Biochemist: The target is KdsC, the bacterial 3-deoxy-D-manno-octulosonate 8-phosphate phosphatase, and the binder is a minibinder of 64 residues.
Target sequence: MKKKFNFKQAAQLVQLVIFDVDGTLTDGQIILTDKQDELKAFYVQDGLGIQFLQEAGIPVAVITAKQSDLVTRRMESLGIQHVYQGQRDKRAAYEALLETLHLTDQQVAYVGDDVLDLPFIRRAGLGIAVANAVPFVKKHANFITRQAGGHGAAREVCDLILQAKGLYASIYSRYL
Starting binder sequence: MNKEAKELFKALIEKSDPESAEFYKWAYENPEDYDITEEQLEKMKEAIGDEDAFYEAFVEVLLS

Co-folded model of the target and the binder:
């Protein structure tokens, strides 16, 4: 029998969440200064969602085409150990992650906004496009977030995975 | 997806801005991923006009 996509089952199988950076953890703006500086704006609430996933034993990784010390600093502050930057073709990084962690595609959630992410959105067990993703990528995703990149999309993904695994209530109850 | 749920998502697609409509189209095109009960459908109907409440009701369906 041919299985249809089931969001809850796919999210329950997730053992690794991979985020793109620009347009996914940020809103996709490129902010340059006249002093050859670059700025990136990360969303604070995404950080806590990522930390909750890692506390639950679900590693988080980042694969980005760009190289930026700002990304290094942000990921270090969140305890993210799997950071791949400068990846024009993200395939090598994706496959290295799965090999290192002994995972299959079905155990991966991949979150992105543009065509560089599409091969991995399609092969991951849970392929996710953010609300601001290009239309072609949205067509091929298993799920489209309500929130945009840099405005809570990553937090939304973290919370849905924790809810599917039955971990959300126990984590959040510590703050009641 | 039952008939009433299909009519609900169809109406939301027609009344929503393009980005919200894309979300509801996704839900509409994946009908066998949802086994929406009458109680869940009524909760979603009551939440029409409140996007946060509607999303919360939909997430309960998505994860049920």
């Amino acid at each position: 029998m041919k299985k249809k996509f089931n969001f809850k089952q796919a999210a329950q199988l997730v053992q690794l969440v991979i985020f793109d950076v620009d347009g996914t953890l940020t809103d996709g703006q490129i902010i340059l200064t006249d002093k050859q500086d670059e700025l990136k704006a990360f969303y604070v609430q995404d950080g806590l969602g990522i930390q909750f996933l890692q506390e639950a034993g679900i590693p988080v990784a980042v694969i980005t085409a760009k190289q930026s010390d700002l990304v290094t600093r942000r990921m270090e502050s969140l305890g993210i150990q799997h950071v791949y930057q400068g990846q024009r073709d993200k395939r090598a990084a994706y496959e290295a992650l799965l090999e290192t962690l002994h995972l299959t595609d079905q155990q991966v959630a991949y979150v992105g906004d543009d065509v560089l992410d599409l091969p991995f959105i399609r092969r991951a067990g849970l392929g996710i496009a953010v609300a601001n993703a290009v239309p072609f990528v949205k067509k091929h995703a298993n799920f489209i977030t309500r929130q945009a990149g840099g405005h809570g999309a990553a937090r939304e993904v973290c919370d849905l995975i924790l809810q599917a695994k039955g971990l959300y209530a126990s984590i959040y109850s510590r703050y009641l | 997806m039952n008939k009433e749920a299909k009519e609900l998502f169809k109406a939301l697609i027609e009344k929503s801005d393009p980005e919200s409509a894309e979300f509801y189209k996704w839900a509409y095109e994946n009908p066998e991923d949802y086994d929406i009960t009458e109680e869940q459908l009524e909760k979603m109907k009551e939440a029409i006009g409140d996007e946060d409440a509607f999303y919360e009701a939909f997430v309960e369906v998505l994860l049920s």
Every structure and every outcome we discuss is computed, and nothing here has been measured. Trial 1 takes the starting design as the baseline and makes L63→Q, next to the binder's C-terminus in helix 4. How does it fare?

Structural biologist: It underperforms the baseline in silico. Neither version settles into a pose the model trusts, so no contact can be blamed. The change swaps a greasy side chain for a polar one, and my inference is that position 63 prefers to stay nonpolar. The baseline keeps L63.

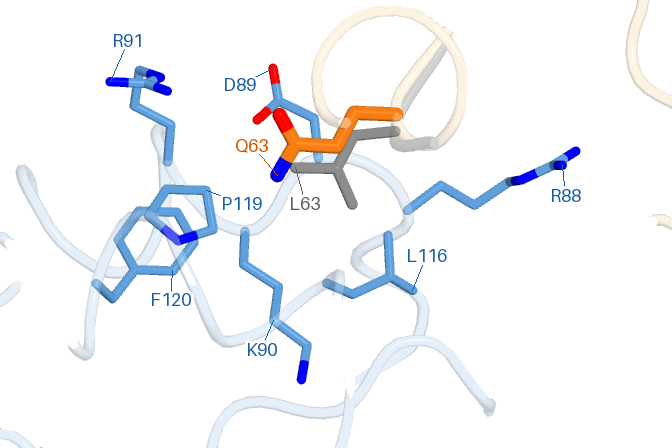
The L63→Q change in close-up, with the old side chain gray, the new one orange and target residues, including R91, L116 and F120, in blue; the old binder is laid onto the new pose. Dashes in these pictures mark polar contacts in a single prediction; the text follows the consensus of the predictions, so the two can differ.

Biochemist: Trial 2 goes to helix 1, with A11→V. That is a slightly bulkier side chain, still nonpolar. What happens?

Structural biologist: It performs on a par with the baseline in silico. There is still no dependable pose on either side, so we can't say whether residue 11 faces the target at all. Alanine and valine are both small and nonpolar, which may be why so little changes. A11 stays.

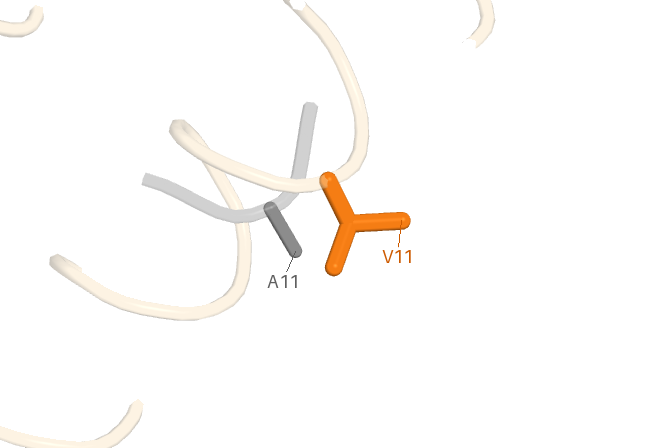
The A11→V change in close-up, with no target residue near enough to be drawn.

Biochemist: In trial 3 the change is D52→W, near the start of helix 4. An acid gives way to a large aromatic. Does that help?

Structural biologist: No, the tryptophan version underperforms in silico. The model commits to no binding mode before or after, so the contacts are silent. What certainly goes is a negative charge, and I would infer that the charge is worth having there. D52 remains in the baseline.

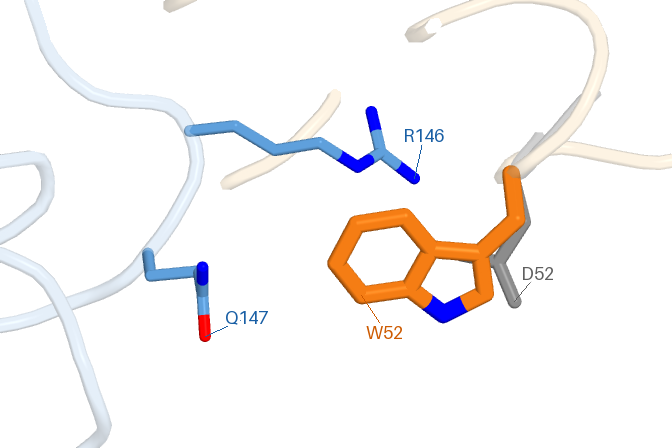
The D52→W change in close-up, with target residues R146 and Q147 drawn.

Biochemist: Trial 4 is also in helix 4, at Y55. Here Y55→D replaces an aromatic ring with a small, charged group. What is the outcome?

Structural biologist: Aspartate underperforms the baseline in silico. Again there is no reliable pose to read, with either residue. The ring is gone and a negative charge has arrived, and losing the ring is my tentative explanation. Y55 stays.

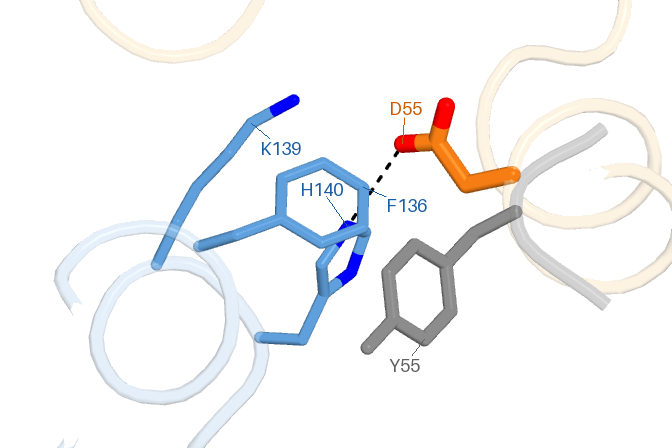
The Y55→D change in close-up, with target residues F136, K139 and H140 drawn and the old binder laid onto the new pose.

Biochemist: Trial 5 tries the same position with Y55→N, which is polar but uncharged. Does removing the charge rescue it?

Structural biologist: It does not; asparagine underperforms in silico too. Charge therefore can't be the whole story at 55. Asparagine also lacks the ring, which fits the same inference, though the pose is still too uncertain to show what the ring would touch.

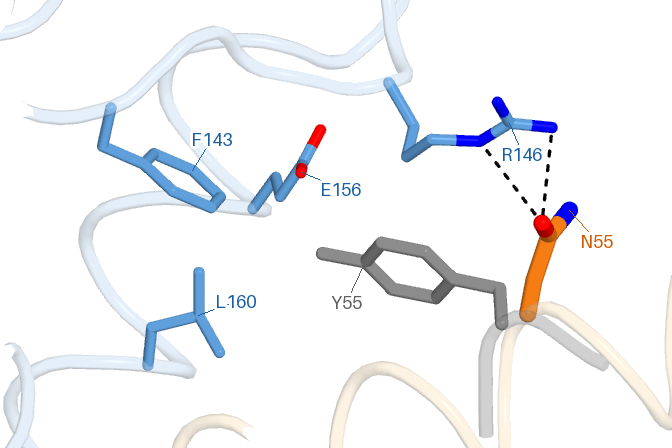
The Y55→N change in close-up, with target residues F143, R146, E156 and L160 drawn.

Biochemist: Then trial 6, Y55→I, offers a nonpolar side chain with some bulk. Is greasiness enough?

Structural biologist: Apparently not, since isoleucine underperforms the baseline in silico. It is nonpolar but has neither the ring nor the hydroxyl of tyrosine. With no trustworthy pose for either version, that remains a comparison of side chains and not of contacts.

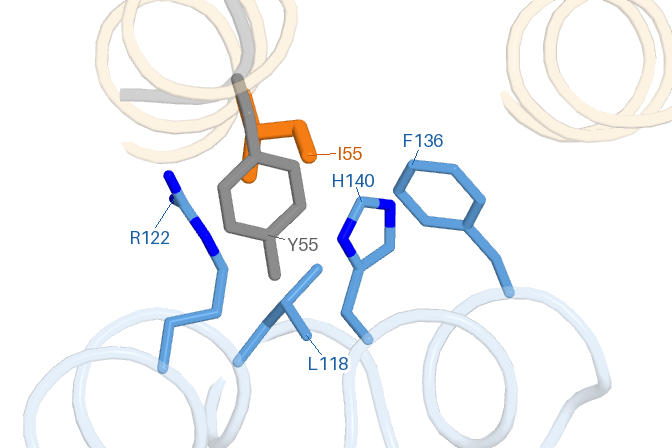
The Y55→I change in close-up, with target residues L118, R122, F136 and H140 drawn and the old binder laid onto the new pose.

Biochemist: Trial 7 is the closest comparison, Y55→F. The ring stays and only the hydroxyl leaves. What now?

Structural biologist: Phenylalanine underperforms in silico as well. Because the hydroxyl is the only thing removed, it seems to matter alongside the ring. No confident contact shows its partner at this stage, so I hold that loosely. Y55 is still in the baseline.

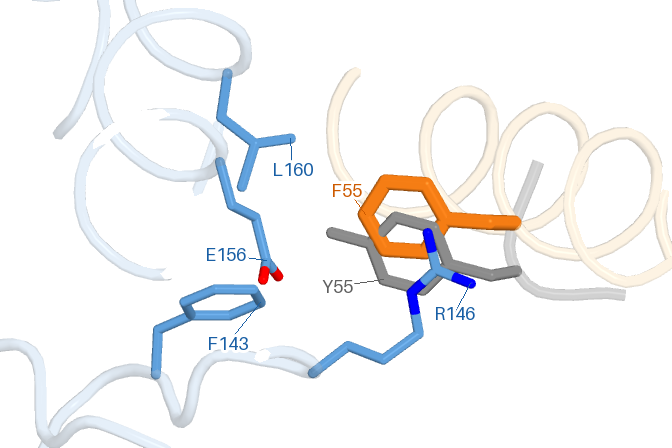
The Y55→F change in close-up, with target residues F143, R146, E156 and L160 drawn.

Biochemist: Trial 8 returns to the end of helix 4 with L63→T, a smaller and more polar residue than leucine. How does it compare?

Structural biologist: It underperforms the baseline in silico, as glutamine did at this position. Both replacements are more polar than leucine, so the preference for a nonpolar side chain looks consistent. The pose remains unresolved in both versions, and L63 stays.

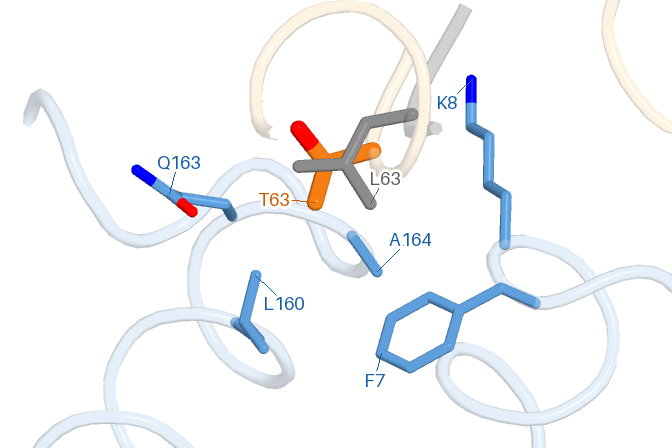
The L63→T change in close-up, with target residues F7, K8, L160, Q163 and A164 drawn.

Biochemist: Trial 9 moves to helix 2 with P31→V. Proline has no backbone N-H to offer a helix. What does valine do?

Structural biologist: It outperforms the baseline in silico by a wide margin, and P31→V is carried forward. The model now gives a pose it can stand behind, yet V31 itself makes no lasting contact with the target. The benefit is probably indirect: valine can join the helix's hydrogen bonding where proline can't, which may steady helix 2.

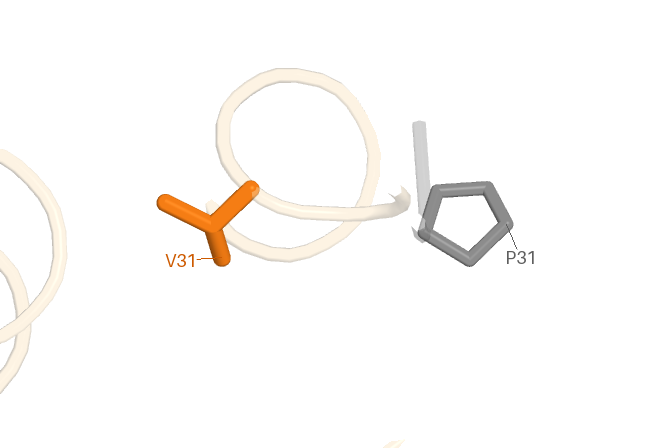
The P31→V change in close-up, with no target residue near enough to be drawn and the old binder laid onto the new pose.

Biochemist: So the baseline now carries V31. Trial 10 adds S20→A, near the start of helix 2. Is there an effect?

Structural biologist: Nothing meaningful; the two are level in silico. S20 has no stable contact with the target, and neither does A20. A small side chain replaces another small one away from the interface, so a flat result is unsurprising. S20 is kept.

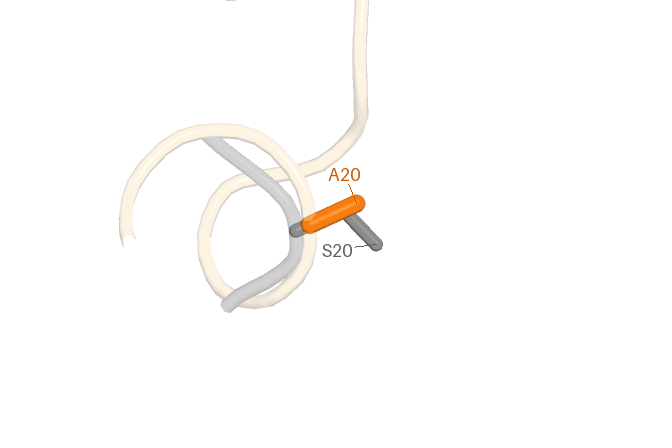
The S20→A change in close-up, with no target residue near enough to be drawn.

Biochemist: Trial 11 is F23→V, also in helix 2. In the baseline, F23 lies against the target's R146. What follows when the ring is removed?

Structural biologist: The valine version outperforms the baseline in silico, and F23→V joins P31→V in the design. V23 only grazes R146, so the gain doesn't come from its own contact. Elsewhere, the binder's E29 forms a salt bridge with K138, N30 rests on I144, and D33 pairs backbone to backbone with F5. In exchange, W26 loses its contacts with T145, and D33 gives up a backbone hydrogen bond to K4. Perhaps the smaller side chain lets helix 2 settle differently.

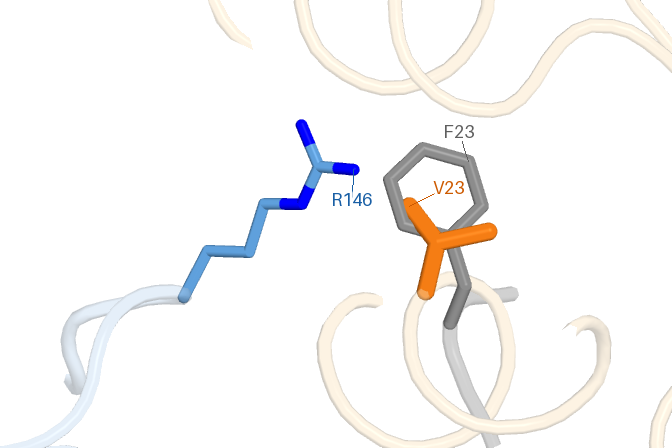
The F23→V change in close-up, with target residue R146 drawn.

Biochemist: The baseline now has V23 and V31. In it, W26 of helix 2 packs against F143 and R146, and its side chain hydrogen-bonds to the backbone of I144. Trial 12 is W26→R. What is the result?

Structural biologist: Arginine underperforms in silico, and by a lot. R26 lies against I144 and bonds to the backbone of R146, but the packing on F143 and R146 is lost. So are E29's salt bridge with K138, N30's contact with I144 and D33's backbone pairing with F5. New contacts from Y34, F58 and L62 don't make up for it. I infer that arginine can't replace tryptophan's broad aromatic surface. W26 stays.

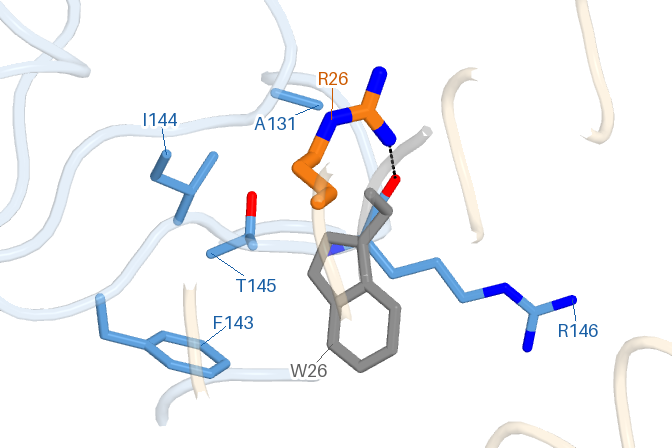
The W26→R change in close-up, with target residues A131, F143, I144, T145 and R146 drawn.

Biochemist: Trial 13 is at the other end of the binder, N2→Y in helix 1. N2 has only a light touch on K4. Does a larger aromatic find more?

Structural biologist: It finds nothing lasting, and the variant underperforms the baseline in silico by a large margin. The changes are mostly remote: W26 loses its hydrogen bond to I144 and its packing on R146, and K138 switches its salt bridge from E29 to E22. The contacts don't show why a change at residue 2 would cause this. N2 is retained.

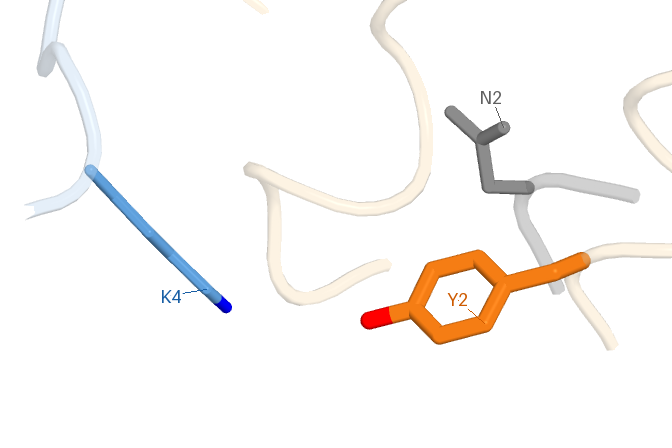
The N2→Y change in close-up, with target residue K4 drawn.

Biochemist: Trial 14 is E51→W, at the start of helix 4. E51 forms a salt bridge with the target's R146. What does tryptophan do there?

Structural biologist: It falls far behind the baseline, underperforming in silico. W51 scarcely meets R146, and the salt bridge is gone. E29 also loses its salt bridge with K138, while W26 gains a hydrogen bond to the backbone of T145. The likeliest reason is charge: a neutral ring can't pair with arginine as glutamate does. E51 stays.

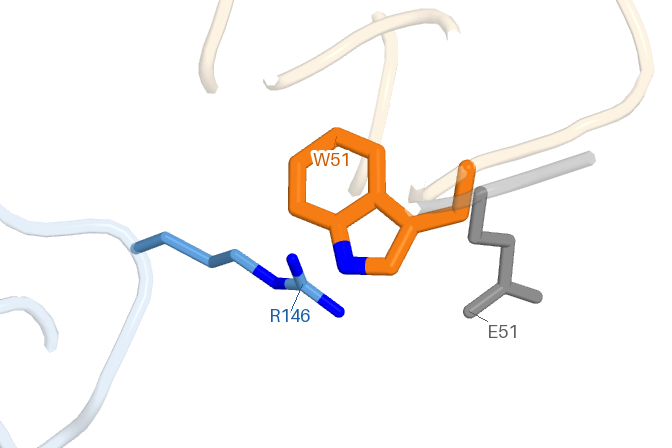
The E51→W change in close-up, with target residue R146 drawn.

Biochemist: Trial 15 turns to the loop after helix 2, with Y34→I. Y34 packs on F5 and F7, and its side chain hydrogen-bonds to the backbone of N142. Can isoleucine stand in?

Structural biologist: It underperforms in silico. I34 merely brushes K4, so both the aromatic packing and the hydrogen bond disappear. N30 also leaves I144, and L62 loses its backbone pairing with K8. Isoleucine is nonpolar, but it has no ring and no hydroxyl, which is probably what counts. The baseline keeps Y34.

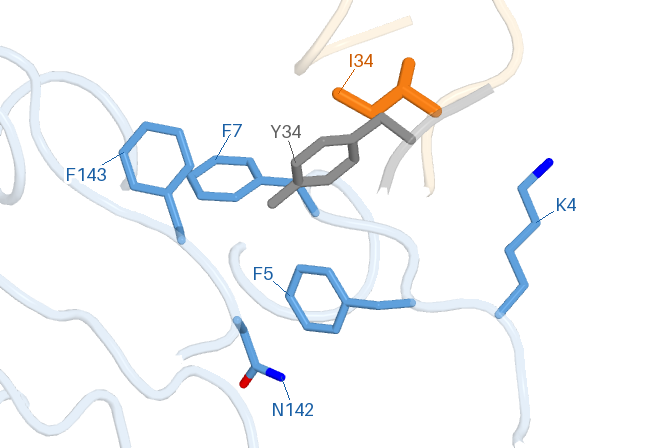
The Y34→I change in close-up, with target residues K4, F5, F7, N142 and F143 drawn.

Biochemist: Trial 16 is E29→Q in helix 2. The size barely changes, but the charge that pairs with K138 is removed. Does that matter?

Structural biologist: It seems to, as glutamine underperforms the baseline in silico. Q29 rests on I144 instead, and the salt bridge with K138 is lost. D35's contact with K4 goes too. With shape so nearly preserved, the missing negative charge is the natural suspect. E29 stays.

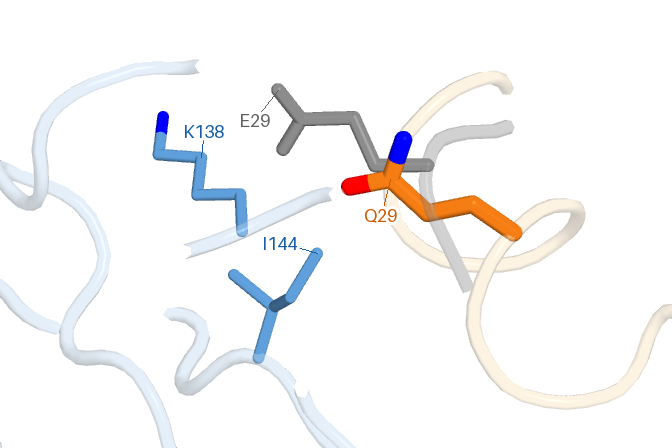
The E29→Q change in close-up, with target residues K138 and I144 drawn.

Biochemist: Trial 17 revisits position 26 with W26→Y, which keeps an aromatic ring and can still hydrogen-bond. Is that close enough?

Structural biologist: No; tyrosine underperforms in silico by a large margin. Y26 in fact touches plenty: it packs on A141, N142, F143 and I144, and bonds to the backbone of A141 and N142. But the whole pose shifts. E29 loses K138, which E22 picks up, and N30 loses its contacts with F143 and I144. Tyrosine's smaller aromatic surface may not hold the original arrangement. W26 stays.

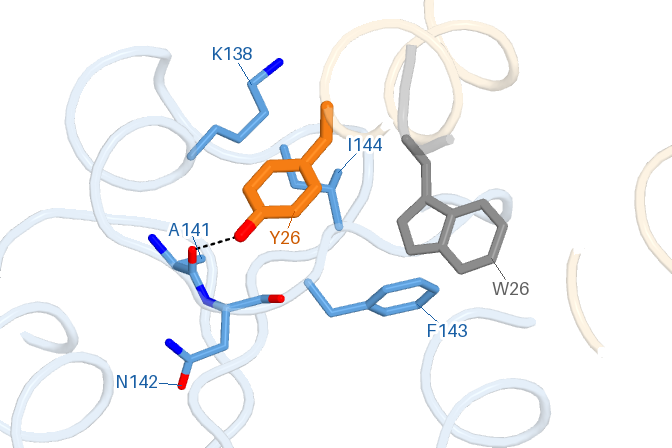
The W26→Y change in close-up, with target residues K138, A141, N142, F143 and I144 drawn and the old binder laid onto the new pose.

Biochemist: Which design comes out best overall, then?

Structural biologist: The one carrying P31→V and F23→V, which outperforms the starting design in silico by a wide margin and has a confident modelled interface.
Final binder sequence: MNKEAKELFKALIEKSDPESAEVYKWAYENVEDYDITEEQLEKMKEAIGDEDAFYEAFVEVLLS

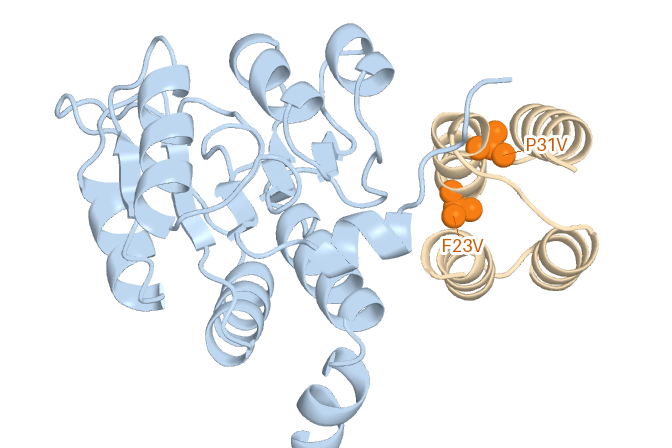
The whole final complex, with the target pale blue, the binder pale orange and the side chains that differ from the start shown as orange spheres.

Biochemist: What does this target want from a binder?

Structural biologist: The predictions favor helix 2, the loop after it and helix 4 as the working surface. At 26 they favor tryptophan, against F143, I144 and R146; arginine and tyrosine both fall far short. Acids suit the target's basic residues: E29 for K138, and E51 and D52 for R146. D52's role is less certain, because its trial came before there was a dependable pose.

Tyrosine is favored at 34, beside F5 and F7, and at 55, where the final model has it packing on R146 and E156 and hydrogen-bonding to E156. All four replacements at 55 did worse, though also without a reliable pose. Position 63 favors leucine, near F7, Q163 and A164. N30, D33, V59 and L62 make contacts too, but no trial changed them.

As for what to avoid, the predictions disfavor proline at 31, neutral replacements for the acids at 29 and 51, and polar ones at 63. Valine beats phenylalanine at 23 despite touching less, and Y26 fails despite touching a lot. A residue's own contacts, then, are a poor guide unless the whole pose holds.